A nanobody against a MafI family immunity protein

The target was a MafI family immunity protein from the Telluria group, or possibly one domain of it. Its sequence was: MLLEKAQDLLSPEVFQEHEITLTQMADFIEHNELGLAFVWLKSIAEESQWDSVELLNTLLLAAENMNRTDDGNALRQRLRELA

The site was mostly helical, with a nonpolar patch bordered by charged residues. The starting binder was a nanobody of 126 residues: QVQLQESGGGLVQAGGSLTLSCAVSGLTSSINAFGWFRQAPGKEREFVAAIIWIGGRTYYTDSVKGRFTISRDNAKNTVFLQMNSLKPEDTAVYYCAASSNVLVLLRRREGDFKYWGQGTQVTVSS

In silico complex, binder last:
Amino acid sequence: MLLEKAQDLLSPEVFQEHEITLTQMADFIEHNELGLAFVWLKSIAEESQWDSVELLNTLLLAAENMNRTDDGNALRQRLRELA
Amino acid sequence: QVQLQESGGGLVQAGGSLTLSCAVSGLTSSINAFGWFRQAPGKEREFVAAIIWIGGRTYYTDSVKGRFTISRDNAKNTVFLQMNSLKPEDTAVYYCAASSNVLVLLRRREGDFKYWGQGTQVTVSS
């Protein structure tokens, strides 16, 4: 699942910094609250790991699968900036 | 882009109620953190309440819990703050704020919010 892959792409330091939130986010995924999981993951990435091309591509694919057009556009723009 | 406009402020006696509204224009699915801050004369702007637009989870500062309720109306793109049992210490300018990053709701600091309204005065007379 793309959101679980994105979570696994967080560095150990980022995971430890956000451990409480990420534990709650796993619960969101388990109960099919994928929109909430996405919003929290994207926010963590923005704060702590916004230069990771693999993470950003994984989040972009998730945004596209969820029809989150505005989030997808923002992620594409950031990926272009890193290129 | 995203614009926030507060309304509903005014003068009210202690024990009274007011409802503040924050009309959001330019709302996109990427803007999910909304909150209310207030600033009393001579004080720093302080967090009051917040809501995540998706799912509607809410957060409150301790001094307003049980008295204030934050909510949203998806159809009207509006955030509300229902204020009951008002006290003179609630007197302040109230500001609506928003961010694309929902981690700001955990930090509750004004500097982390990107978008702000102009403020609306609430005055609670004793």

Both chains were numbered sequentially, with no antibody numbering scheme. All structures and binding outcomes here came from computation, and none was measured.

At the start, the binder's CDR1 lay against target R68 and D70, its CDR2 against G35, L36 and W40, and its CDR3 along the helix from V39 to E47. Each step mutated the incumbent, the best design so far, and was judged against it.

Step 1, R57S/V102L, was expected to reduce affinity greatly. Binder R57 in CDR2 had made no lasting contact, while V102 in CDR3 had rested on target V39 and W40, its backbone hydrogen-bonded to S43. The variant could not be placed reliably. Leucine may have crowded the helix, but either mutation could have been responsible.

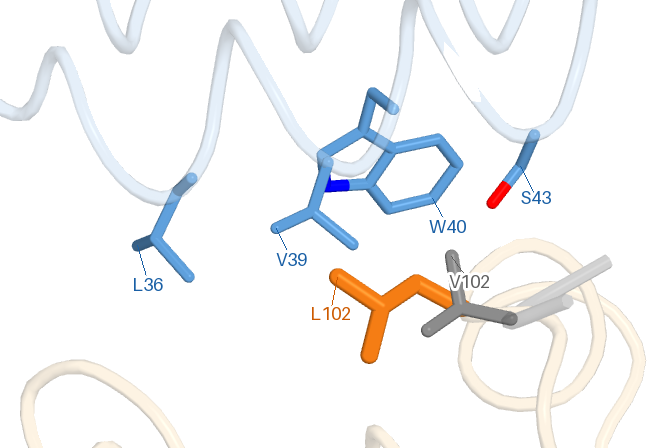
V102L beside target L36, V39, W40 and S43, with the old side chain gray, the new one orange and the target's residues blue. Each close-up shows one of several predicted models, with close polar atoms joined by dashes; the text goes by what most predictions agree on, which may be fewer bonds.

Step 2, T28V/S30A, also brought a large expected reduction in affinity. In CDR1, T28 had leaned on target D70, and S30 had grazed D70 and D71. No dependable complex emerged, perhaps because removing both hydroxyls suited this acidic surface poorly.

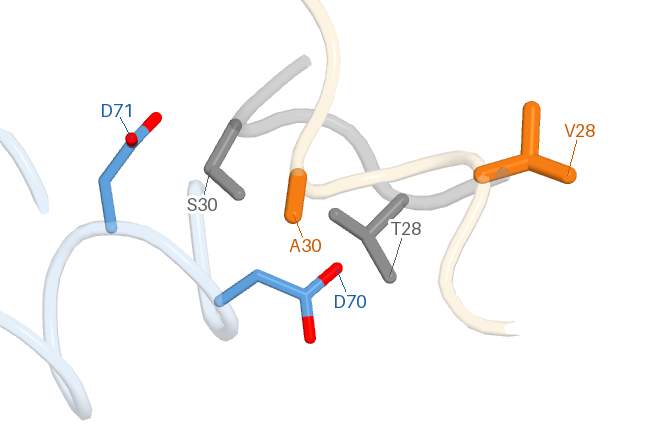
T28V/S30A, laid onto the earlier design's pose, with target D70 and D71.

With T28S/V102P, in step 3, affinity was expected to fall sharply. The binding position became uncertain. Serine shortened the side chain beside target D70, while proline, which restricts the backbone and has no amide hydrogen, might have disturbed the bond to S43. Their effects could not be separated.

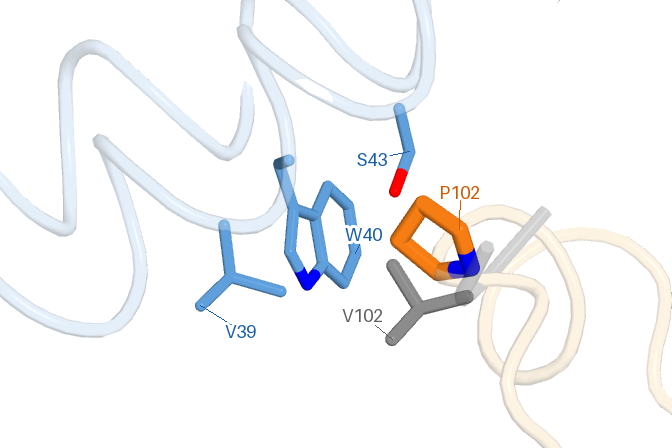
V102P with target V39, W40 and S43.

Step 4 tried S29R/Y59Q, which was expected to weaken binding greatly. Binder S29 had hydrogen-bonded through its backbone to target R68 and D70, and through its hydroxyl to D70; Y59 in CDR2 had only brushed W40. Arginine might seem a natural partner for these aspartates, but the pair gave no trustworthy placement.

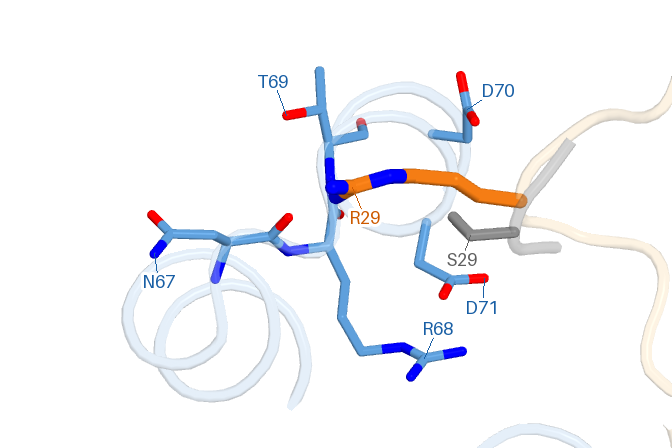
S29R, laid onto the earlier design's pose, with target N67, R68, T69, D70 and D71.

In step 5, I54F/L106W was expected to reduce affinity steeply. I54 in CDR2 had covered target G35 and L36, and L106 in CDR3 had lain against W40. The complex was no longer well defined, possibly because one or both rings needed more room than the surface offered.

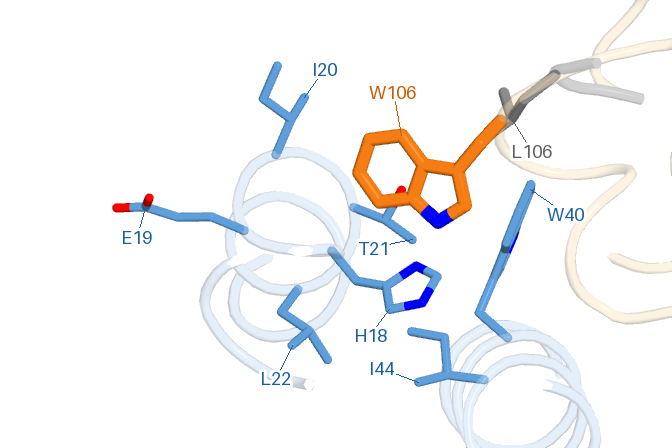
L106W, laid onto the earlier design's pose, with target H18, E19, I20, T21, L22, W40 and I44.

Step 6 made one mutation, L103Y, and the expected loss of affinity was large. This CDR3 leucine had nestled among target W40, S43, I44 and E47. Tyrosine alone left the binder without a credible position, suggesting that the spot suited a compact aliphatic side chain better than a long ring with a polar tip.

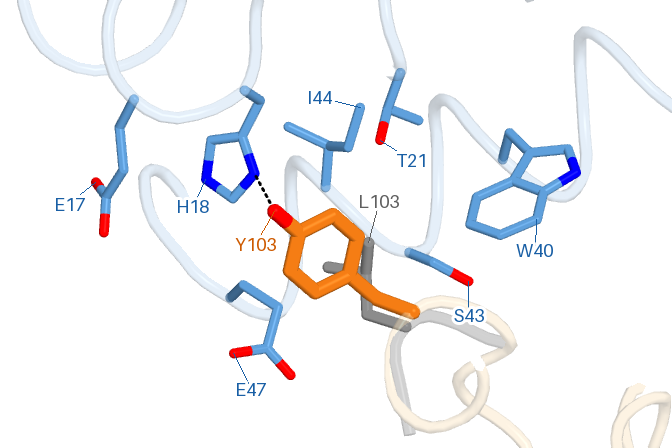
L103Y with target E17, H18, T21, W40, S43, I44 and E47.

R57L, in step 7, was expected to reduce affinity plainly. The placement again became unreliable, although binder R57 had held no steady partner, so its contacts offered no explanation. Its positive charge may have helped against an acidic target, which would also fit the serine in step 1.

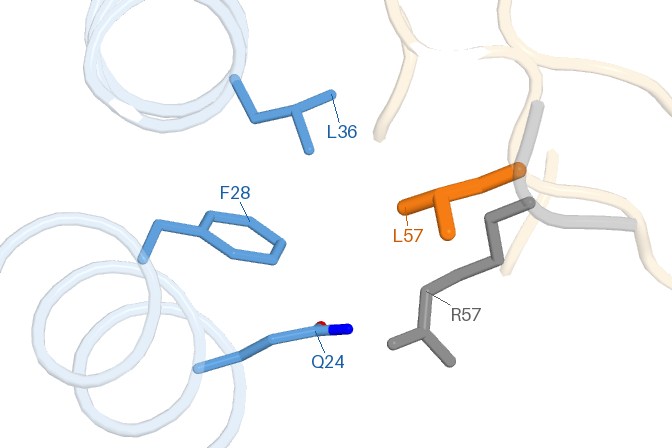
R57L with target Q24, F28 and L36.

Step 8, S29L, was expected to leave affinity about unchanged, and the starting design remained the incumbent. Leucine kept the backbone hydrogen bond to target R68 but lost both bonds to D70. Those bonds apparently contributed little, or their loss was offset.

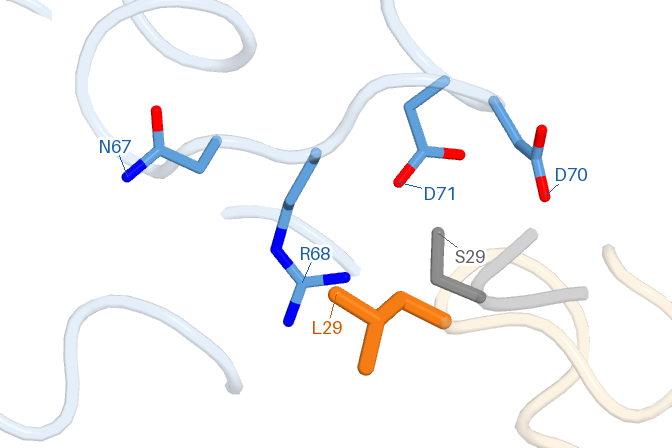
S29L with target N67, R68, D70 and D71.

Step 9, S29D, was expected to enhance affinity greatly. The aspartate kept serine's backbone bonds to target R68 and D70, settled against both residues, and hydrogen-bonded to the backbone of T69, D70 and D71. This resembled helix capping, in which a short side chain accepts bonds from the exposed amides at the start of a helix. The benefit seemingly outweighed the like charges of nearby D70 and D71. The S29D design became the incumbent.

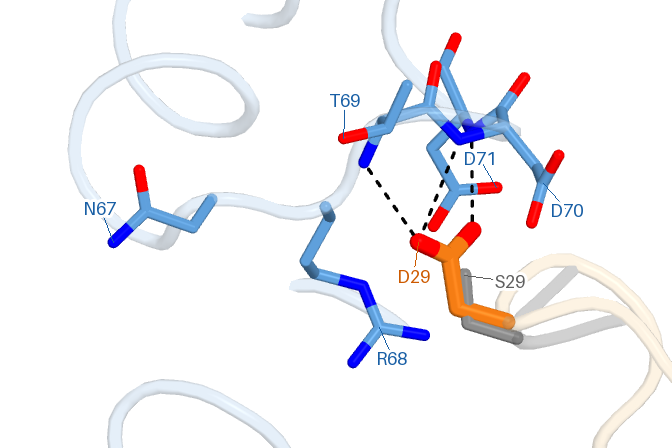
S29D with target N67, R68, T69, D70 and D71.

For step 10, Y59M/V102Q, the expectation was a steep drop in affinity. The binder lost its defined position, and with it the light touch of Y59 on target W40 and the hold of V102 on V39, W40 and S43. Leucine, proline and glutamine at 102 had now all accompanied large predicted losses. That hinted at a need for valine's shape, though each had come with a second mutation.

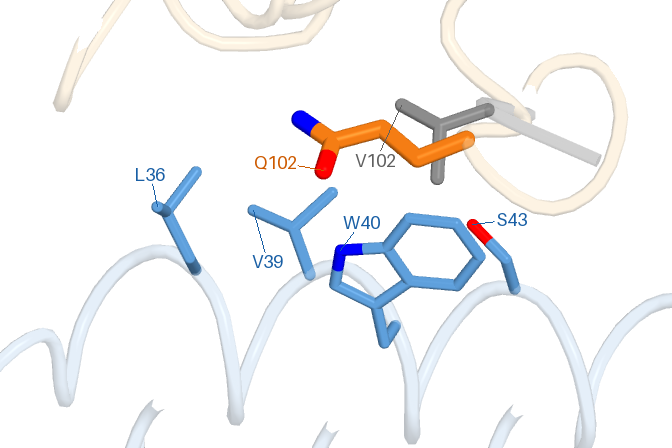
V102Q with target L36, V39, W40 and S43.

Step 11, S30R/I54E, was expected to make little difference to affinity. Binder position 30 extended its reach from target D70 to D71 and A74. Where I54 had touched only G35 in the incumbent, glutamate lay along G35, L36 and V39 and formed a salt bridge with R68. However, binder D29 lost its backbone bond to D70. The pair was not kept.

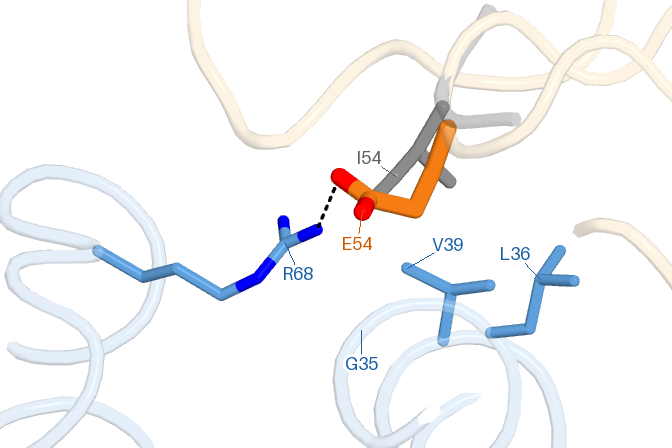
I54E with target G35, L36, V39 and R68.

In step 12 came D29T/I54M, expected to reduce affinity greatly. No convincing complex formed. Threonine removed the carboxylate that had bonded to the backbone of target T69, D70 and D71, a plausible cause, although the methionine introduced beside G35 may have contributed.

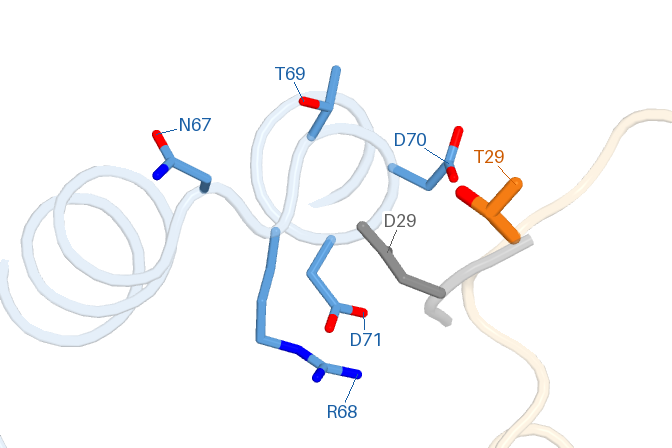
D29T, laid onto the earlier design's pose, with target N67, R68, T69, D70 and D71.

Step 13 tested I54E alone, and expected affinity hardly moved. Glutamate again added contacts with target L36 and V39 and the salt bridge to R68. Stripping water from a charge has a cost, which may have cancelled the gain. The S29D design stayed the incumbent.

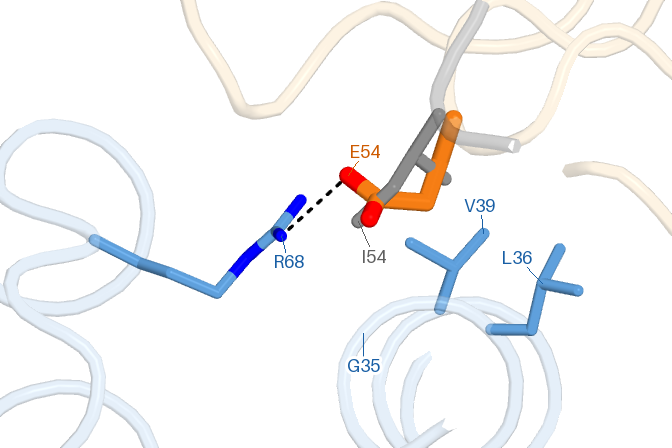
I54E with target G35, L36, V39 and R68.

S30K/L103Q, in step 14, was expected to reduce affinity severely. Binder S30 had rested against target D70, and L103 against H18, W40, S43, I44 and E47; the variant had no reliable placement. Since arginine at 30 had been tolerated in step 11, suspicion fell on the polar glutamine in a largely nonpolar spot, though it was not tested alone.

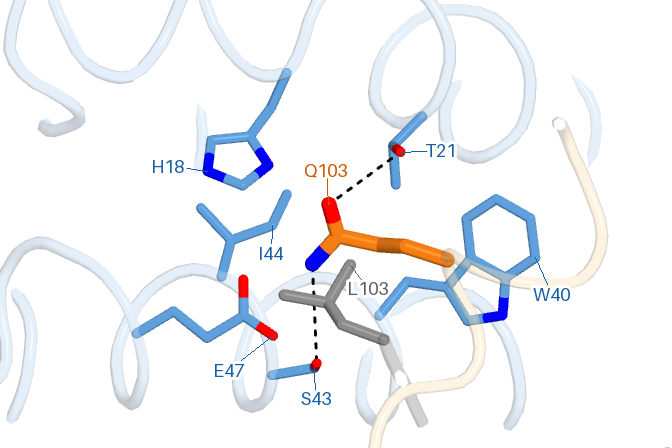
L103Q with target H18, T21, W40, S43, I44 and E47.

Step 15, N101I/L106Y, carried a large expected loss of affinity. N101 in CDR3 had touched target S43 and E47 and hydrogen-bonded to E46 and the S43 backbone, bonds that an isoleucine side chain cannot make. Tyrosine meanwhile put a ring beside W40, as tryptophan had in step 5. Either could explain why the binder's position became uncertain.

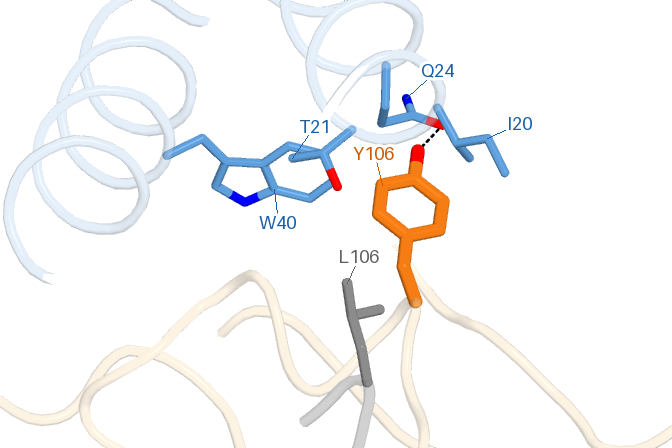
L106Y with target I20, T21, Q24 and W40.

Step 16, I54E/L105I, was expected to enhance affinity plainly. E54 again lay across target G35, L36 and V39 and paired with R68, while position 105 in CDR3 made no lasting contact as either leucine or isoleucine. Because I54E alone had been neutral, the comparison pointed to L105I, at least in the presence of E54. The contacts did not explain this; the beta-branched side chain may have steadied the loop. Both mutations joined S29D in the new incumbent.

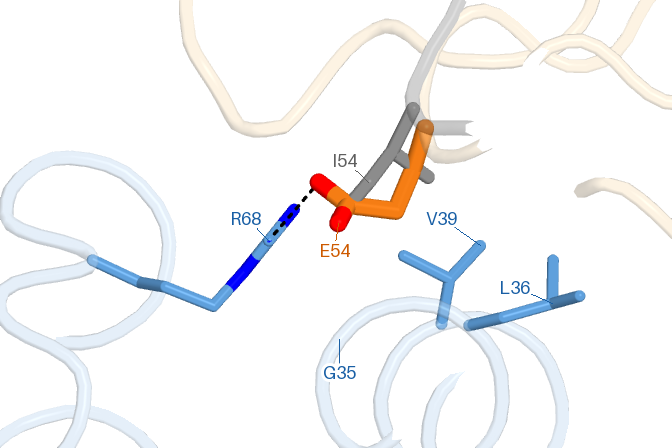
I54E with target G35, L36, V39 and R68.

In step 17, S100Q/R107A was expected to reduce affinity greatly. In CDR3, S100 had skimmed target K42, S43 and E46, and R107 had formed a salt bridge with E47. The variant could not be positioned with confidence. Losing that bridge was a plausible cause, as was crowding by glutamine, and the incumbent stood.

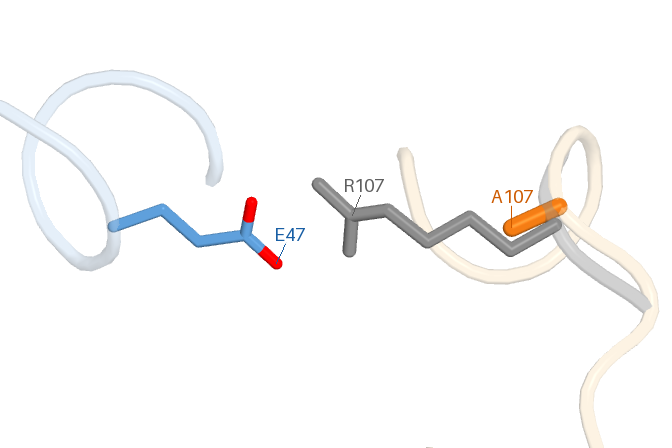
R107A, laid onto the earlier design's pose, with target E47.

The best design overall was therefore S29D/I54E/L105I, expected to bind far more tightly than the start, with moderate confidence in its modelled interface. In it, binder R57 lay against target F28 and L36 and formed a salt bridge with E33. Its sequence was: QVQLQESGGGLVQAGGSLTLSCAVSGLTDSINAFGWFRQAPGKEREFVAAIIWEGGRTYYTDSVKGRFTISRDNAKNTVFLQMNSLKPEDTAVYYCAASSNVLVILRRREGDFKYWGQGTQVTVSS

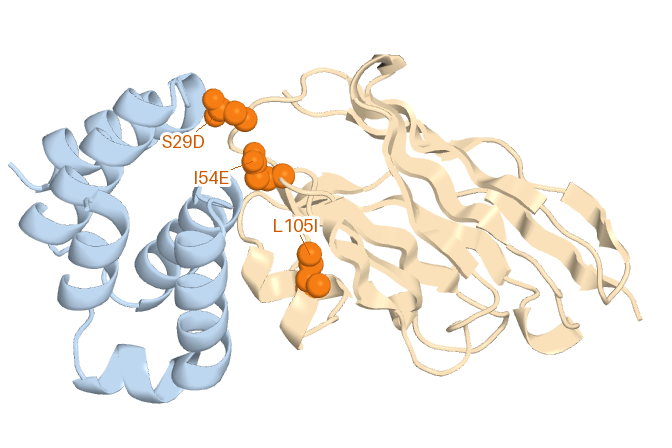
The whole final complex, with the target pale blue, the binder pale orange and the side chains that differ from the start as orange spheres.

Above all, the predictions favored aspartate at binder position 29, bonded to the backbone of target T69, D70 and D71. They favored aliphatic side chains around target W40, supplied by binder I52, V102, L103 and L106, with the clearest evidence for leucine at 103. Around that core, they favored keeping binder N101 against target S43 and E46, R107 against E47 and R57 near E33. Glutamate at 54, facing target R68, helped only in company with isoleucine at 105.

The predictions argued against tyrosine at 103 and leucine at 57. Less firmly, because the mutations came in pairs, they discouraged replacing V102 or T28, putting glutamine at 103 or rings at 106, and removing the polar groups at 29, 101 and 107.